# Mutating a nanobody against a Blautia transcriptional regulatory protein

The target is a transcriptional regulatory protein from Blautia.

Target sequence: MIKKVLDGKFSSSISFWNENRIYKSGGGIHMKYVFPEYKENVVLGNGKLQLNPMSYQVIYEGKEIDLTPREFEVLYLLALKPNWVMPKTNIYHSVWGIHYHDNQIPYRTVEYVIWKIRKKMGYDIIETLVNVGYRLKKL

Starting nanobody, numbered sequentially along the chain: QVQLVESGGGLVQPGGRLRLSCAASGFTFSESIMQWYRQSPGTERELVAAILDDEGFTDYGDSVKGRFTISRDNAKTTVYLEMNSLKPEDTATYYCSADFGSKEYWGRGTQVTVSS

However plausible they look, the structures and binding effects described here are computed, not measured.

## CDR3 and the target's Y123

Q: How would D99→Y with E104→D change the nanobody's engagement with the target?

A: Predicted engagement is much weaker. In the starting design, the binder's D99 lies against target W115 and Y123 and hydrogen-bonds to Y123. Its E104 also rests on Y123 and forms a salt bridge with target K119. The mutant cannot be placed reliably. Tyrosine may crowd the site, and the shorter aspartate may miss the lysine. The starting design remains the baseline.

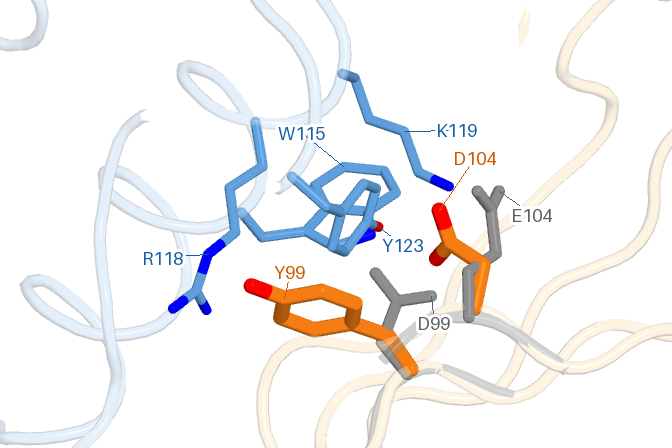
D99→Y and E104→D, overlaid on the earlier pose near target W115, R118, K119 and Y123, with old side chains gray, new ones orange and target residues blue. Only one of the repeated predictions is pictured each time, with dashes for its possible hydrogen bonds; the text goes by what most predictions agree on, which may be fewer bonds.

Q: Would swapping the baseline for a mutant with D59→V and D99→S improve binding?

A: No, this is a predicted setback, and the baseline stays. In CDR2, D59 hydrogen-bonds to target Y112 and pairs with target K116. Valine can do neither, while serine at 99 removes another carboxylate. These polar losses could explain the result, but the mutant's pose is uncertain and neither mutation can be singled out.

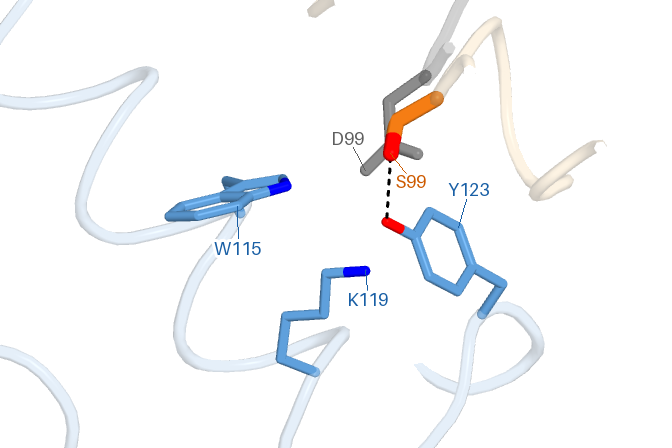
D99→S beside target W115, K119 and Y123.

## The loops around the target's E111

Q: If D54→E were adopted, would it be worth keeping?

A: Yes, predicted binding improves, and this mutant becomes the baseline. Neither acid makes a lasting target contact from this CDR2 position at this stage, so the contacts do not explain the gain.

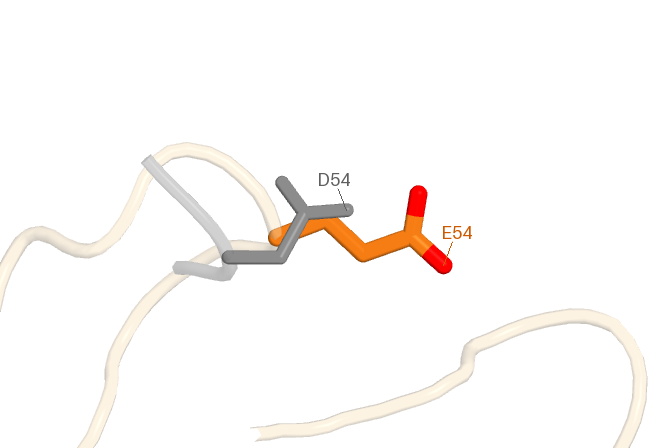
D54→E, with no target residue near enough to draw.

Q: Is binding preserved, improved or reduced following E31→L, L52→F and D53→S?

A: It is predicted to improve, and all three mutations enter the baseline. In CDR2, position 53 trades a salt bridge with target R108 for hydrogen bonds to target E111, made by both the serine's side chain and its backbone. F52 keeps leucine's contacts with target E111 and Y112 and adds W115. In CDR1, L31 grazes target V130 and N131, where glutamate grazed only N131, and the unchanged I33 now meets E111. A neutral hydrogen-bond donor plausibly suits that glutamate, though the gain belongs to the mutations as a group.

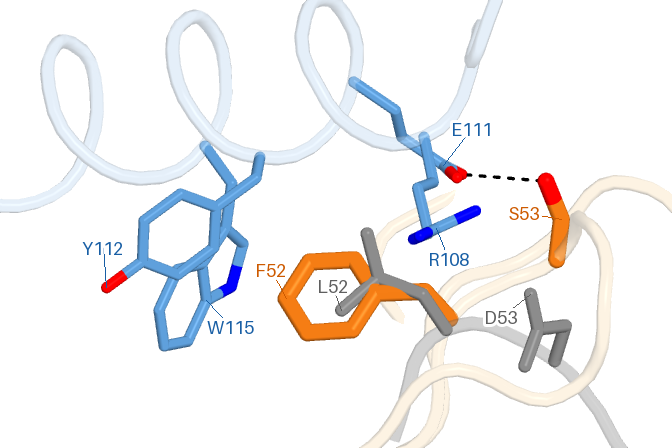
L52→F and D53→S among target R108, E111, Y112 and W115.

Q: How would you characterise the outcome of L31→V, F52→W and S53→A?

A: Modelled binding is severely impaired, so the mutant is dropped. No dependable pose emerges. Alanine lacks the hydroxyl that S53 offers target E111, and tryptophan may be too large for F52's place against target E111, Y112 and W115. Valine also shortens the lightly contacting side chain at 31.

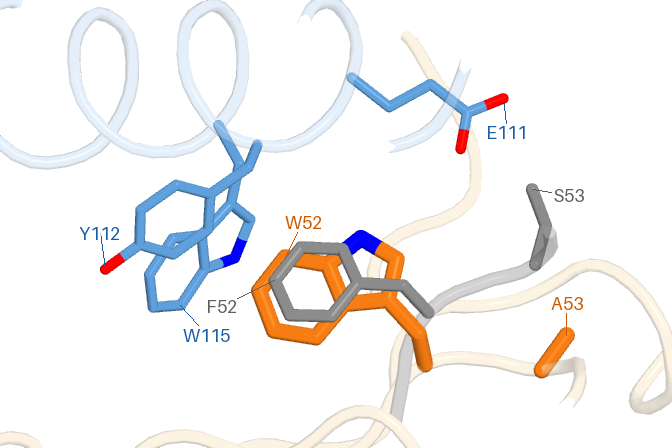
F52→W and S53→A near target E111, Y112 and W115.

Q: How would I33→M, F100→Y and E104→Q change engagement?

A: They greatly weaken it in the prediction, and none is kept. In the baseline, I33 sits against target E111 and W115, CDR3's F100 against target V130, and E104 pairs with target K119. The mutant has no trustworthy placement. Glutamine's lack of charge is one possible cause, and the reshaping of two nonpolar side chains is another.

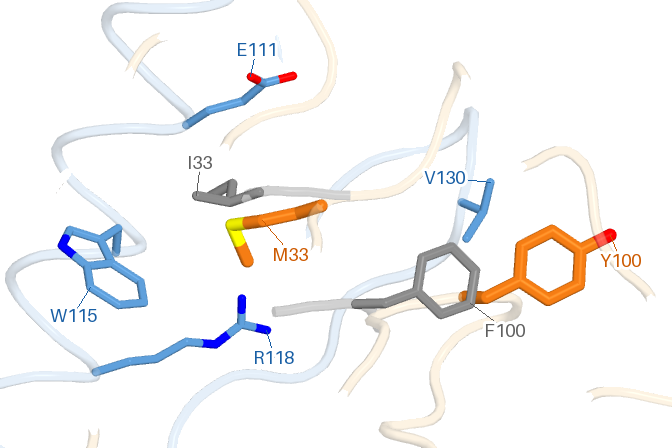
I33→M and F100→Y with target E111, W115, R118 and V130.

Q: Would replacing the baseline with the S53→D, E54→N mutant be an improvement?

A: No, it is a large predicted setback, and the baseline holds. Where S53 hydrogen-bonds to target E111, aspartate puts one negative charge beside another. In the current baseline, E54 forms a salt bridge with target K88 and a hydrogen bond to the backbone of target R108, whereas N54 holds no stable contact. The binder's I33 also loses touch with E111. Repulsion and the lost bonds probably both contribute.

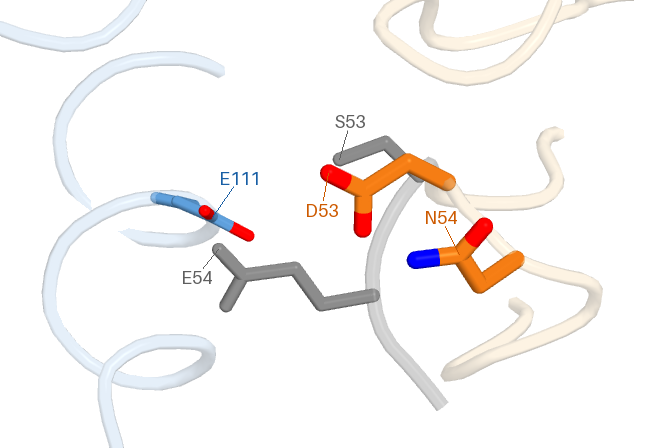
S53→D and E54→N near target E111, with the old binder overlaid on the new pose.

Q: Would L31→I be worth keeping?

A: No, computed binding declines, so leucine stays. L31 only brushes target V130 and N131. Isoleucine settles against V130, but the binder's F100 loses its own contact with that valine. The branch near isoleucine's backbone may displace a more useful partner, so a new contact need not be a net gain.

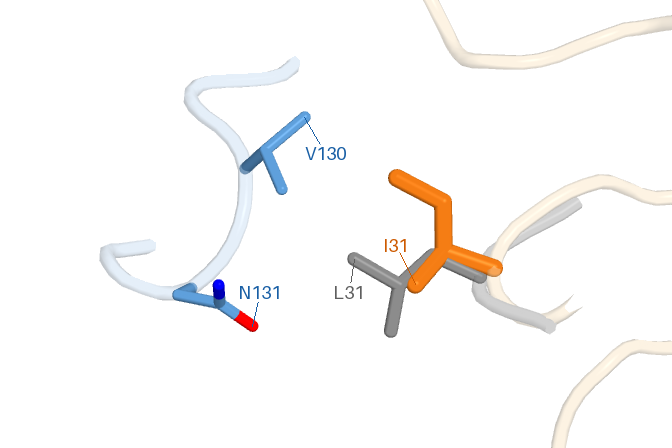
L31→I beside target V130 and N131.

## Along the target helix from R108 to K119

Q: Is binding preserved, improved or reduced following A50→F and E54→G?

A: It is sharply reduced in the model, and both mutations are discarded. A50, in CDR2, lies directly against target W115, where a rigid phenyl ring may not fit. Glycine removes the side chain that pairs with target K88 and may loosen the loop. Without a reliable pose, these remain inferences.

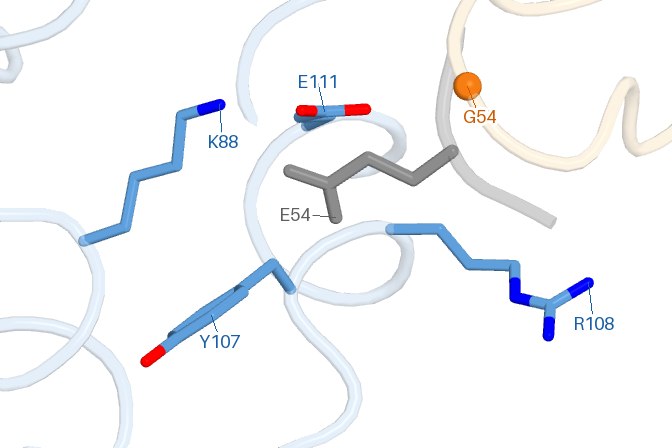
E54→G with target K88, Y107, R108 and E111.

Q: How would you describe the outcome of E104→D alone?

A: Predicted binding is impaired, so E104 is retained. Aspartate still rests on target Y123 but loses the salt bridge to target K119, presumably because it is one carbon shorter. The binder's D99 picks up a salt bridge to K119 and a hydrogen bond to target W115, apparently without making up the loss.

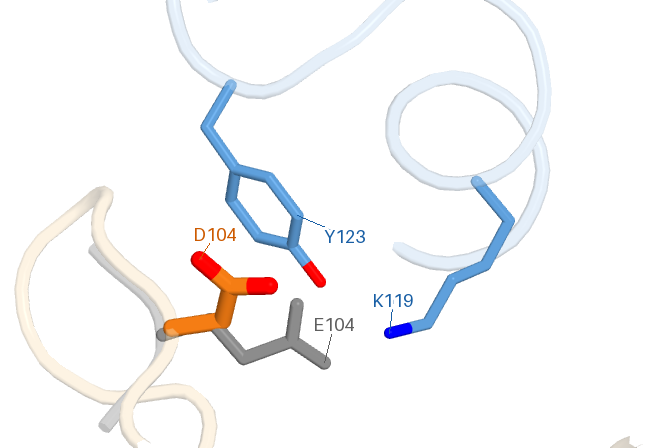
E104→D beside target K119 and Y123.

Q: What would F57→V do to engagement?

A: It leaves expected engagement about unchanged, and the baseline keeps F57. This CDR2 ring lies against target R108 and Y112, while valine merely skims target P106. The lost packing costs surprisingly little, which suggests that the ring is not essential.

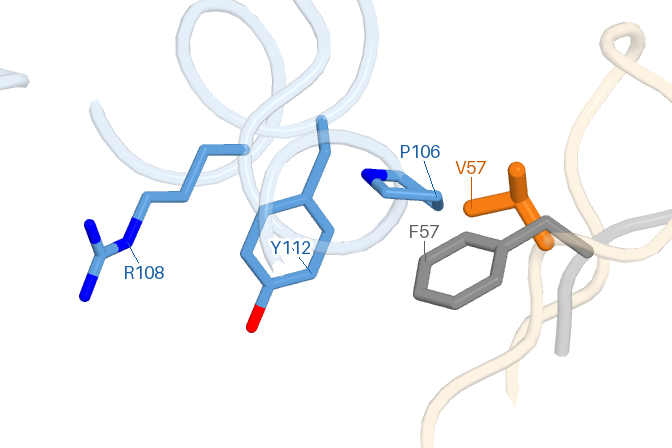
F57→V near target P106, R108 and Y112.

## The target's W115 and the nearby T128 strand

Q: Would a mutant carrying S53→N, G101→R and K103→R improve on the baseline?

A: No, the prediction is a major setback, and it is set aside. In CDR3, G101 lightly contacts target T128 and V130, and K103 grazes target Y123. Arginine may need more room than the glycine's site offers, and asparagine may not reproduce S53's bonds to target E111. The mutant's position is too uncertain to check either idea.

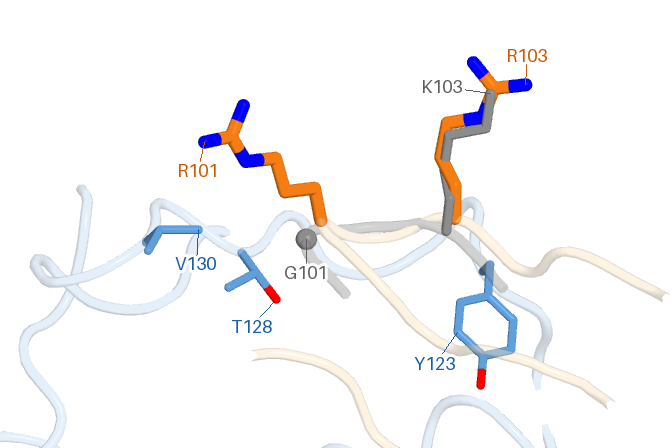
G101→R and K103→R with target Y123, T128 and V130.

Q: If I33→E were adopted, would it be worth keeping?

A: No, modelled binding falls steeply. Isoleucine offers a nonpolar surface to target E111 and W115. The mutant finds no convincing pose, likely because glutamate would bring a partly buried negative charge next to E111.

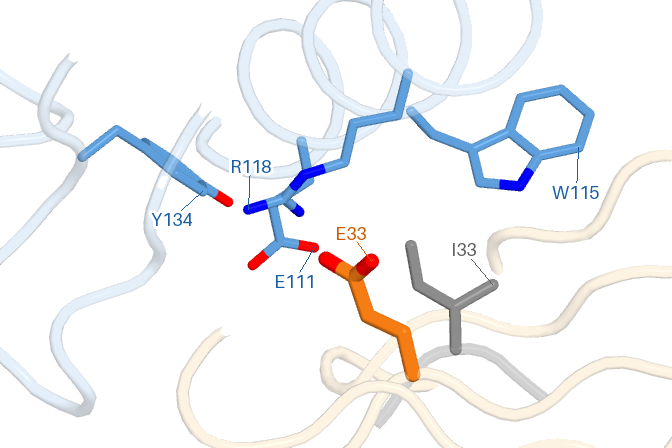
I33→E among target E111, W115, R118 and Y134.

Q: Is binding preserved, improved or reduced following A50→M and F52→L?

A: It is predicted to improve, making this mutant the baseline. M50 keeps alanine's contact with target W115 and reaches Y112 as well. Position 52, leucine once more, gives up target W115, retains E111 and Y112, and adds R108. Flexible methionine may fill space that a rigid ring at 50 cannot, perhaps helped by a smaller neighbour, but neither mutation is tested alone.

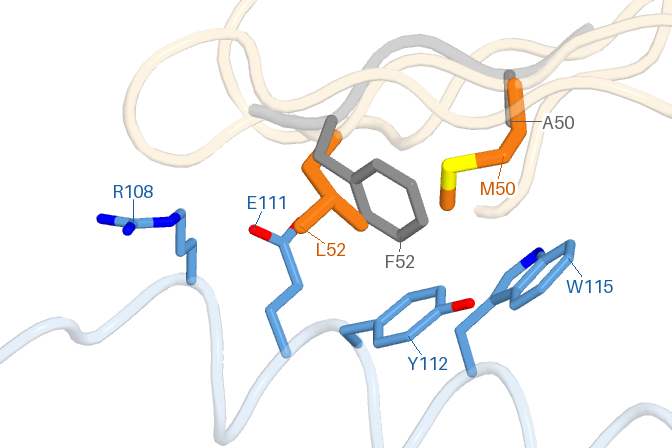
A50→M and F52→L against target R108, E111, Y112 and W115.

Q: How would you characterise the outcome of S102→Y?

A: Computed binding is heavily impaired, and serine stays. S102, in CDR3, hydrogen-bonds to the backbone of target T128. Tyrosine carries its hydroxyl much farther out, on a bulky ring that probably prevents this close approach. The mutant cannot be positioned with confidence.

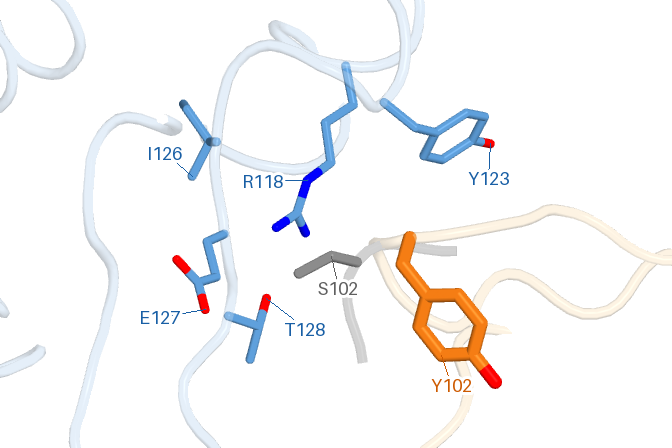
S102→Y near target R118, Y123, I126, E127 and T128.

## The whole interface

The best design overall is the A50→M, F52→L mutant, which differs from the start by E31→L, A50→M, D53→S and D54→E. Its predicted binding is far better than the starting design's, and its interface is modelled with confidence.

Final sequence: QVQLVESGGGLVQPGGRLRLSCAASGFTFSLSIMQWYRQSPGTERELVAMILSEEGFTDYGDSVKGRFTISRDNAKTTVYLEMNSLKPEDTATYYCSADFGSKEYWGRGTQVTVSS

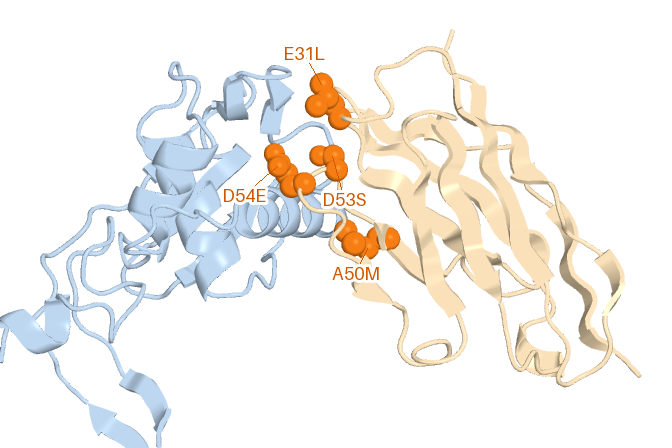
The final complex, with the target pale blue, the binder pale orange and side chains that differ from the start as orange spheres.

The predictions favor nonpolar side chains over the target helix bearing Y112 and W115, supplied by binder I33, L47, M50 and L52, with F100 against target V130. Around these they favor well-matched polar partners: a small neutral donor at binder 53 for target E111, and glutamates at 54 and 104 for target K88 and K119. Further hydrogen bonds run from binder Q35 and Y37 to target K119, from D59 to Y112, from D99 to Y123, and from the small S102 to the T128 backbone. Position 57 tolerates valine.

The predictions disfavor acids at binder 33 or 53, a shorter acid at 104, isoleucine at 31 and tyrosine at 102. Large residues at 99 or 101, phenylalanine at 50 and tryptophan at 52 also look risky, although each appears only alongside other mutations.